Biochemist: The target is plasmid stabilization protein ParE from Mesorhizobium: MRHELTQPAERDIRDILRNSMQMFGPQQVRSYARIIERGLELVSEDPDRPGSIERDELAAGVRLLHLEIAARRRGGAAHCLYYMKGRLSDETIGVIVVRVLHERMEPRHRVIRALKNVARAKAGSPEIPDGDEPSSGPGSSFESS

The starting minibinder is: MKELTKEEKEFKKFKKKAEKLFEKQEKLEEEFKKNGNEELYNALSSGLAKIIIKFFLRFFPEK

The two are predicted to dock like this:
Amino acid sequence: MRHELTQPAERDIRDILRNSMQMFGPQQVRSYARIIERGLELVSEDPDRPGSIERDELAAGVRLLHLEIAARRRGGAAHCLYYMKGRLSDETIGVIVVRVLHERMEPRHRVIRALKNVARAKAGSPEIPDGDEPSSGPGSSFESS
Amino acid sequence: MKELTKEEKEFKKFKKKAEKLFEKQEKLEEEFKKNGNEELYNALSSGLAKIIIKFFLRFFPEK
Repeated sequence: MRHELTQPAERDIRDILRNSMQMFGPQQVRSYARIIERGLELVSEDPDRPGSIERDELAAGVRLLHLEIAARRRGGAAHCLYYMKGRLSDETIGVIVVRVLHERMEPRHRVIRALKNVARAKAGSPEIPDGDEPSSGPGSSFESS
Repeated sequence: MKELTKEEKEFKKFKKKAEKLFEKQEKLEEEFKKNGNEELYNALSSGLAKIIIKFFLRFFPEK
């Protein structure tokens, strides 16, 4: 299955790697870049994989993968992938990586805000005016949260 | 004046290149938001994080 990242997730990865190169030596920085790459591969190959956690309370369909699973060692990473299945830019269903957050960060408003940004970008060309057309059916999963 | 090892020189070069990439990304994002073109920025910058990851993985010295 393919994956795409939200803009907040893009910035999260940038910031993680930027911080890591300021704090650590080249071996640790390379290792962490590989861990992130592997985590993205794991959730793309099997979004419901063993070790992933349902986080539907954040938004319907959201899951968490702790990157220490990608590191294959305890304490090998301190960040979590928050992701869900959804429609990609090419109209196929794939994995949307919503945020990449430190394990000590509270995820709720950060995940919700990222999902609202995705919905706002899609609504840049609204088809149905507010209050005119009955469109009361449930929205797609990336639209409801 | 302190002499740098080969690894330290390579890592210093890498950090300079990476910081330029991060600054360019931030500058472009701000310019697009300022001009009301955030959607265009999002489309153009989609996938940049994976390019950054590959840049980090390719540029590290061998041990």

Structural biologist: Every structure and binding outcome here is computed, with no measurements behind it.

Biochemist: The first trial makes the binder swaps Q25F and E26Q. Gln25 grazes target Arg14, and Glu26 forms a salt bridge with target Arg18. Any binding penalty?

Structural biologist: Yes, a large predicted one. No reliable pose emerges. Removing an acid beside these arginines may hurt, though the bulky phenylalanine could too.

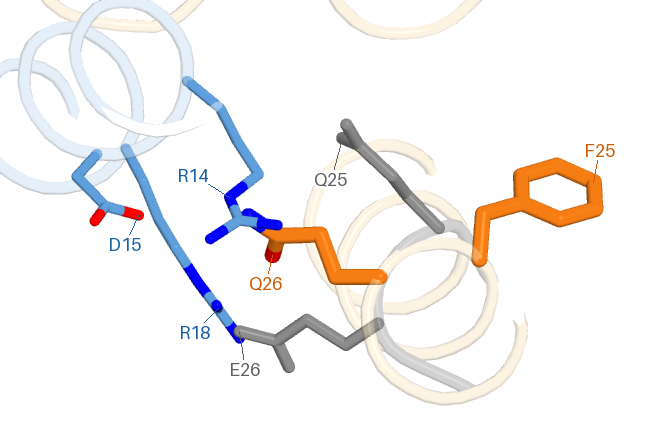
E26Q and Q25F on the earlier pose near target Arg14 and Arg18, with old side chains gray, new ones orange and target residues blue. Each close-up shows one of several predicted models, with close polar atoms joined by dashes; the description keeps to bonds found in a majority of the models.

Biochemist: Take F11Y with Y41V. Phe11 rests on target Met21, Gly25, Pro26 and Val29, while Tyr41 brushes target Gln7. Would this variant beat the running best?

Structural biologist: Probably not; it is predicted to fall short. Tyr11 hydrogen-bonds to the target backbone at Met21 and Phe24 but leaves Val29, and Val41 still brushes Gln7. Polar bonds may be poor compensation for nonpolar packing.

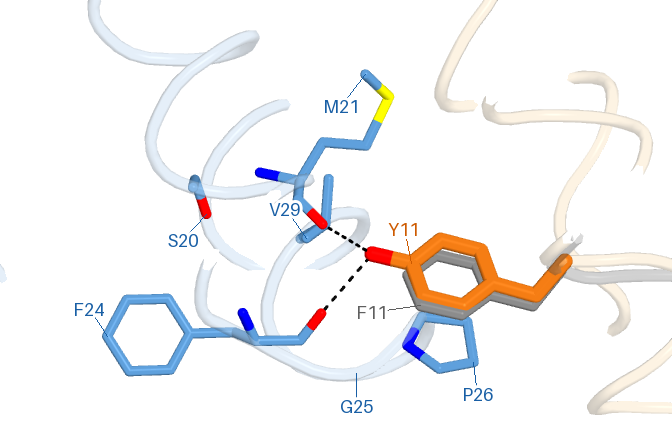
F11Y beside target Met21, Phe24 and Val29.

Biochemist: Phe22 lies against target Arg14, Arg18 and Met21, and Phe56 against Leu17, Met21, Val29 and Ala33. Should F22W with F56Y go into affinity maturation?

Structural biologist: No; predicted binding suffers badly. Trp22 makes no lasting contact, and Tyr56 keeps only Leu17 and Val29. Both sites may be too snug for larger side chains.

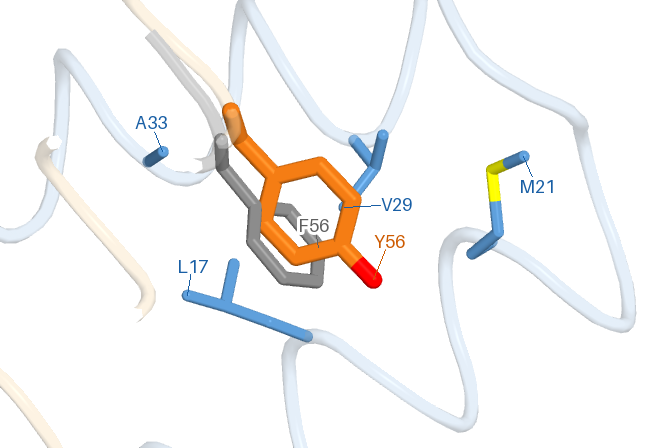
F56Y among target Leu17, Met21, Val29 and Ala33.

Biochemist: Leu48's backbone hydrogen-bonds to target Glu10, and Lys63 has no stable contact. Would L48M with K63V be preferred over the running best?

Structural biologist: No; neither is predicted to bind better. Met48 keeps the bond, which needs only its backbone, and Val63 stays free.

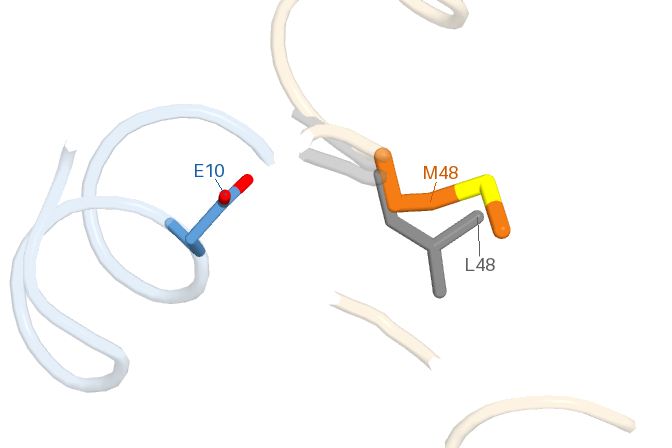
L48M beside target Glu10.

Biochemist: Ser45 hydrogen-bonds to target Gln7, and Leu57 sits on target Ala33, Arg34 and Glu37. How does S45Q with L57Q compare?

Structural biologist: Its predicted binding falls far short. Gln45 loses the bond and only skims Glu10. Gln57 hydrogen-bonds to Glu37 but leaves Arg34, and binder Ile53 loses Ile36 and Glu37. A polar residue may disrupt this nonpolar cluster.

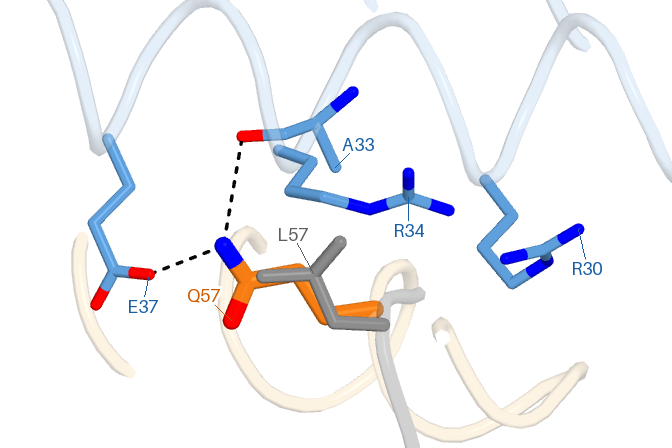
L57Q near target Ala33, Arg34 and Glu37.

Biochemist: Glu19 pairs with target Arg18, while Lys63 is free. Any binding penalty from E19D with K63R?

Structural biologist: None predicted, and no bonus either. The shorter Asp19 gives up the salt bridge, just grazing target Met21 and Gln22, and Arg63 stays free. That bridge looks dispensable.

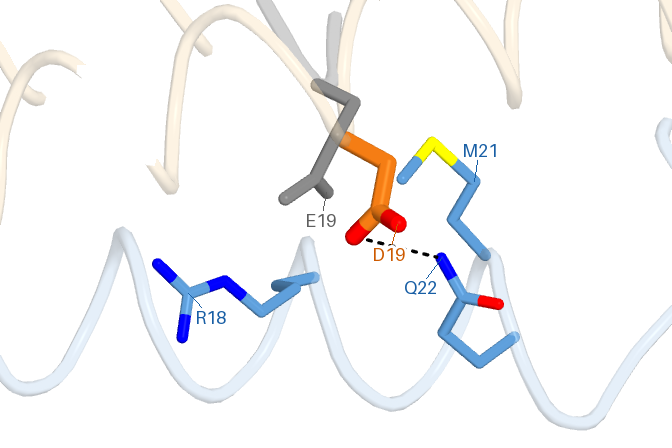
E19D near target Arg18, Met21 and Gln22.

Biochemist: Glu7 touches target Pro26, and Phe22 covers target Arg14, Arg18 and Met21. If built, would E7I with F22S beat the running best?

Structural biologist: Probably not; it is predicted to be far weaker, with no credible pose. Serine presumably cannot replace the ring's broad contact, though Ile7 may contribute.

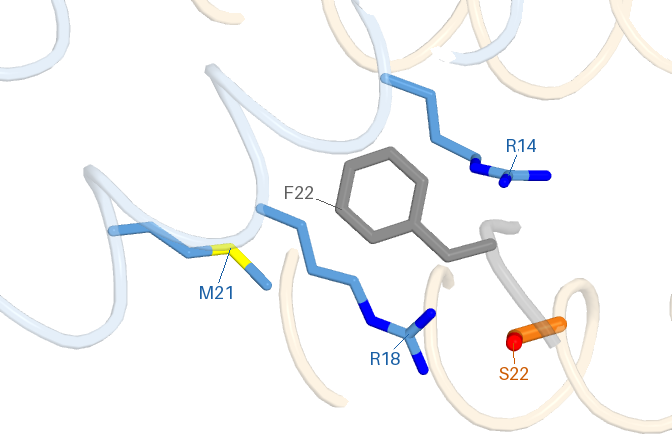
F22S on the earlier pose, beside target Arg14, Arg18 and Met21.

Biochemist: Should F22I with K50R go forward? Phe22 has those same partners, and Lys50 leans on target His3.

Structural biologist: No; it seems to undermine predicted binding. Arg50 keeps His3, while Ile22 holds both arginines but misses Met21. Phenylalanine's flat ring may be what spans all three.

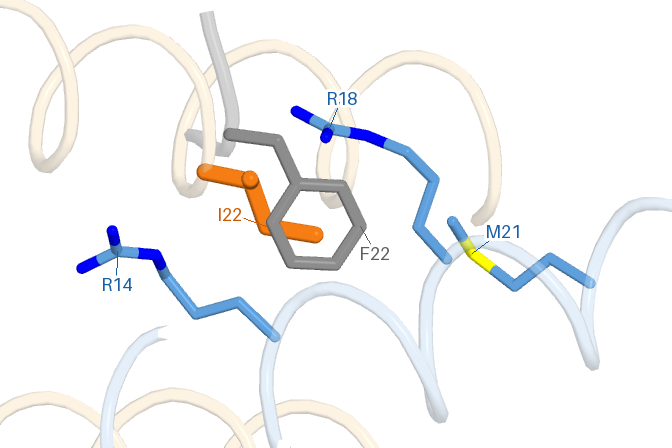
F22I beside target Arg14, Arg18 and Met21.

Biochemist: Ser46 lightly touches target Gln7 and Glu10, and Lys63 is free. Would S46Y with K63S be preferred?

Structural biologist: No; predicted binding is about equal. Tyr46 packs against target Glu4 and hydrogen-bonds to it, and Ser63 makes no stable contact. An added contact need not help.

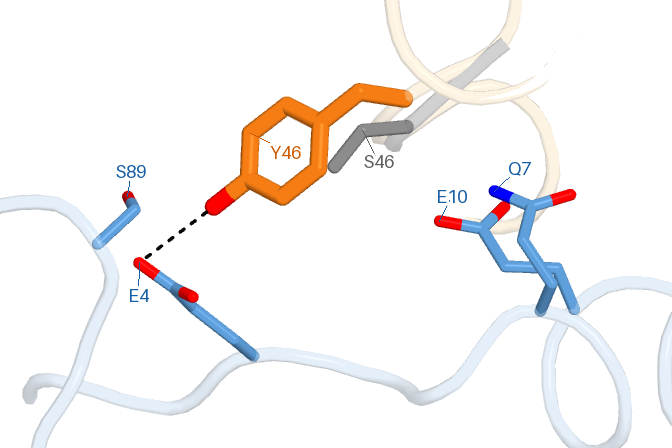
S46Y near target Glu4, Gln7 and Glu10.

Biochemist: Phe56 occupies the target's Leu17, Met21, Val29 and Ala33 patch, and Phe60 meets Pro26 and Arg30. How does F56N with F60L compare?

Structural biologist: It is predicted to be far weaker and has no dependable pose. Small, polar asparagine probably suits that greasy patch poorly, but both rings go at once.

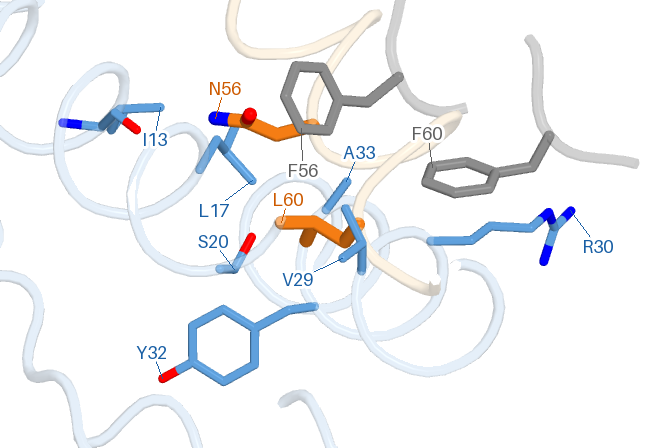
F56N and F60L on the earlier pose, near target Leu17, Val29, Arg30 and Ala33.

Biochemist: Ala18 touches target Met21, and Glu29 pairs with target Arg11. Any penalty from A18L with E29D?

Structural biologist: Yes, a large one is predicted. Yet Leu18 still touches Met21, and Asp29 bridges both Arg11 and Arg14. Binder Leu57 loses target Ala33, but the contacts don't really explain the drop.

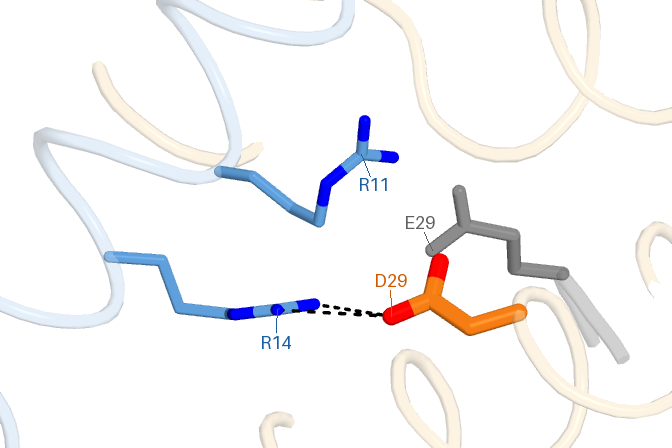
E29D beside target Arg11 and Arg14.

Biochemist: Ala43 has no stable contact, and Leu57 lies on target Ala33, Arg34 and Glu37. Would A43K with L57I beat the running best?

Structural biologist: Most likely, yes; predicted binding improves, so both swaps join the running best. Lys43 stays off the target, and Ile57 keeps the same partners. Its branched shape may fit better, but the contacts single out neither swap.

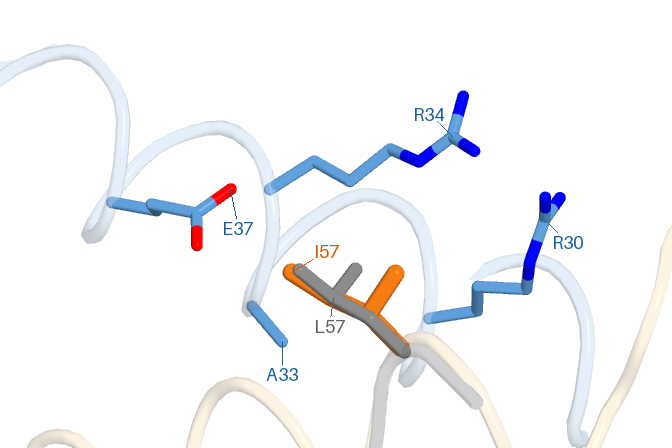
L57I against target Ala33, Arg34 and Glu37.

Biochemist: Leu48's backbone binds target Glu10, and Ile53 nestles among target Ile13, Ala33, Ile36 and Glu37. Should L48A with I53W go into maturation?

Structural biologist: No; predicted binding drops sharply, and no trustworthy pose remains. Tryptophan may be too big there, or alanine may remove support that leucine and methionine provide.

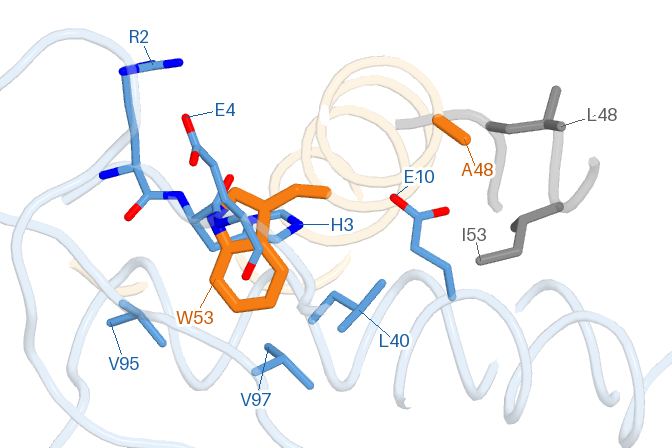
I53W and L48A on the earlier pose, near target His3, Glu10 and Leu40.

Biochemist: Tyr41 skims target Gln7, and Phe56 now contacts target Leu17, Met21 and Val29. Would Y41Q with F56W be preferred?

Structural biologist: No, the running best is predicted to bind far better. The variant's pose is uncertain. Every Phe56 replacement so far accompanies a large loss, suggesting a close fit, though none comes alone.

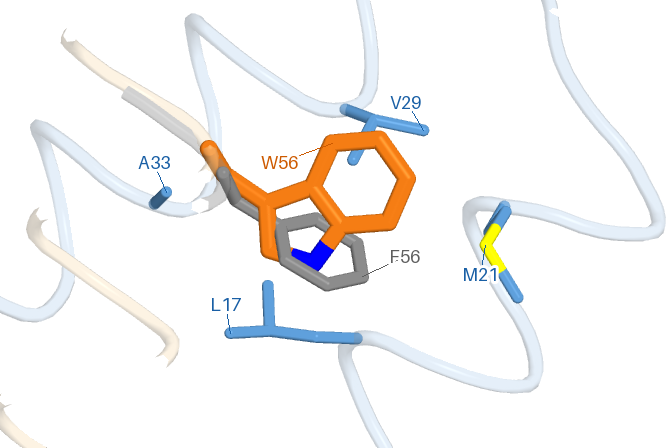
F56W near target Leu17, Met21, Val29 and Ala33.

Biochemist: Gly47's backbone hydrogen-bonds to target Glu10, and Phe59 has no lasting contact. How does G47E with F59Y compare?

Structural biologist: It outperforms the running best in predicted binding and replaces it. Neither new residue steadily touches the target. Elsewhere, binder Phe11 gains target Phe24, binder Phe14 gains target Val29, and binder Lys15 bonds to target Met21's backbone. The effect may be indirect, perhaps because glutamate favors a helix more than glycine does.

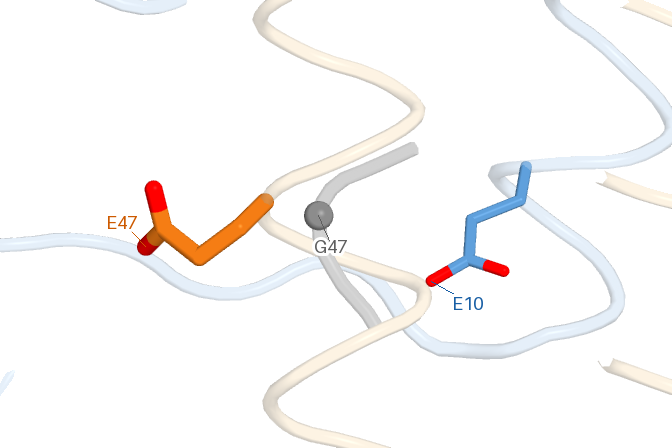
G47E near target Glu10.

Biochemist: Glu39 touches target Ser89 and sits near the like-charged target Glu91, while Pro61 is free. Any penalty from E39A with P61K?

Structural biologist: Yes, a large predicted penalty. Ala39 loses contact and Lys61 pairs with target Glu37, but the pose shifts, undoing those recent gains at binder positions 11, 14 and 15. Proline may help shape the binder's tail.

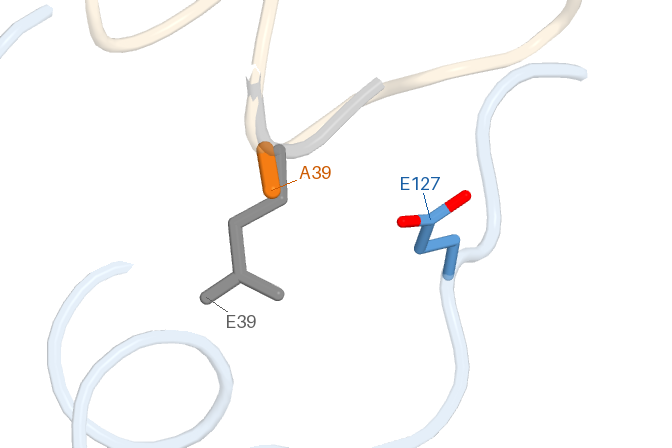
E39A with target Glu127, the earlier binder laid onto the new pose.

Biochemist: Lys33 sits near the like-charged target Arg11, and Glu38 touches target Ala121. Would K33R with E38D beat the running best?

Structural biologist: Probably not; predicted binding is weaker. Both keep their charges and partners, but binder Glu26 loses its bridge to target Arg14, and binder Phe22 leaves target Leu17. Why these mild swaps do that is unclear.

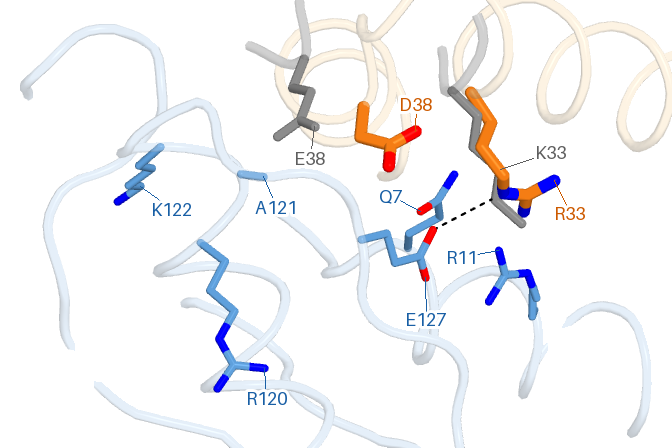
K33R and E38D near target Arg11 and Ala121.

Biochemist: Glu29 bridges target Arg11 and Arg14, close to Glu10, and Pro61 is free. Should E29L with P61K go forward?

Structural biologist: No; it appears to weaken predicted binding. Leu29 forms no bridges, merely grazing Glu10 and Arg14, and Lys61 brushes target Arg30. The lost charge may matter, though both P61K variants fare worse.

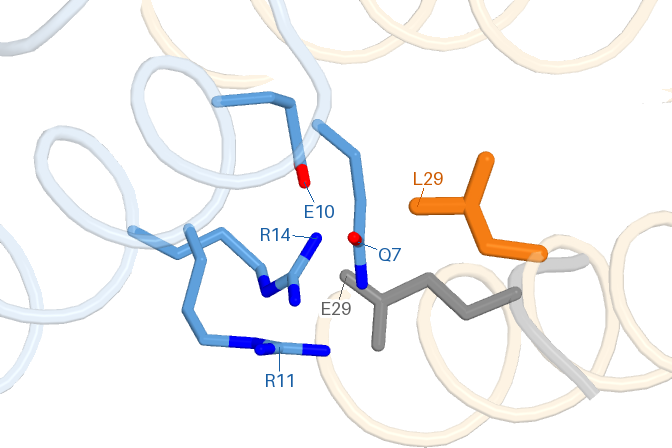
E29L near target Glu10, Arg11 and Arg14.

Biochemist: Phe60 rests on target Pro26, and Glu62 on target Arg30. Would F60W with E62L be preferred?

Structural biologist: No, the running best is predicted to bind far better. Trp60 reaches Pro26 and Arg30, and Leu62's backbone bonds to Arg30, but binder Phe11 loses target Phe24. Added bulk or the missing acid may unsettle this end.

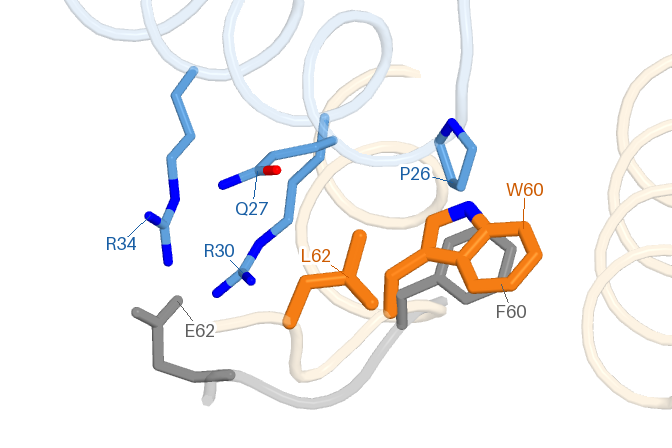
F60W and E62L near target Pro26 and Arg30.

Biochemist: Which design is best overall?

Structural biologist: The one carrying A43K, G47E, L57I and F59Y, predicted to bind far better than the start, with a confidently modelled interface: MKELTKEEKEFKKFKKKAEKLFEKQEKLEEEFKKNGNEELYNKLSSELAKIIIKFFIRYFPEK

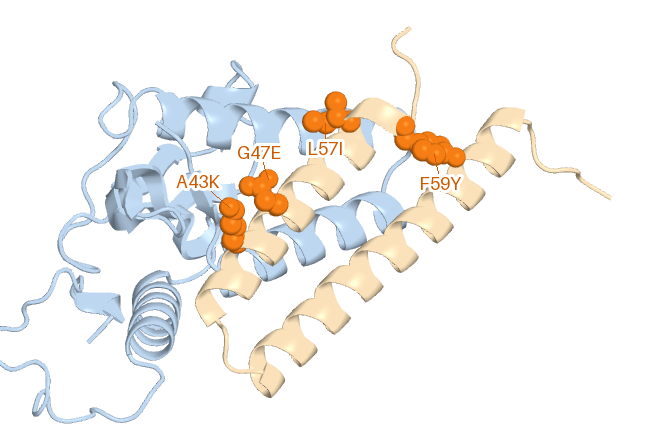
The final complex, with the target pale blue, the binder pale orange and side chains that differ from the start as orange spheres.

Biochemist: What does this target want from a binder?

Structural biologist: The predictions favor phenylalanines at binder positions 11, 22, 56 and 60, covering the target surface around Leu17, Met21, Pro26 and Val29. They favor isoleucines at 53 and 57, against the target helices bearing Ile13 and Ala33. Glutamates at binder 26 and 29 complement target Arg11, Arg14 and Arg18, while binder Ser45 and Ser46 hydrogen-bond to target Glu10. Binder position 63 tolerates varied side chains, and residues without direct contact can still matter.

They disfavor enlarging, shrinking or adding polarity to those phenylalanines, crowding binder positions 18 and 53, neutralizing those glutamates, and replacing binder Pro61 with lysine. Since the swaps all come in pairs, each single-position preference remains an inference.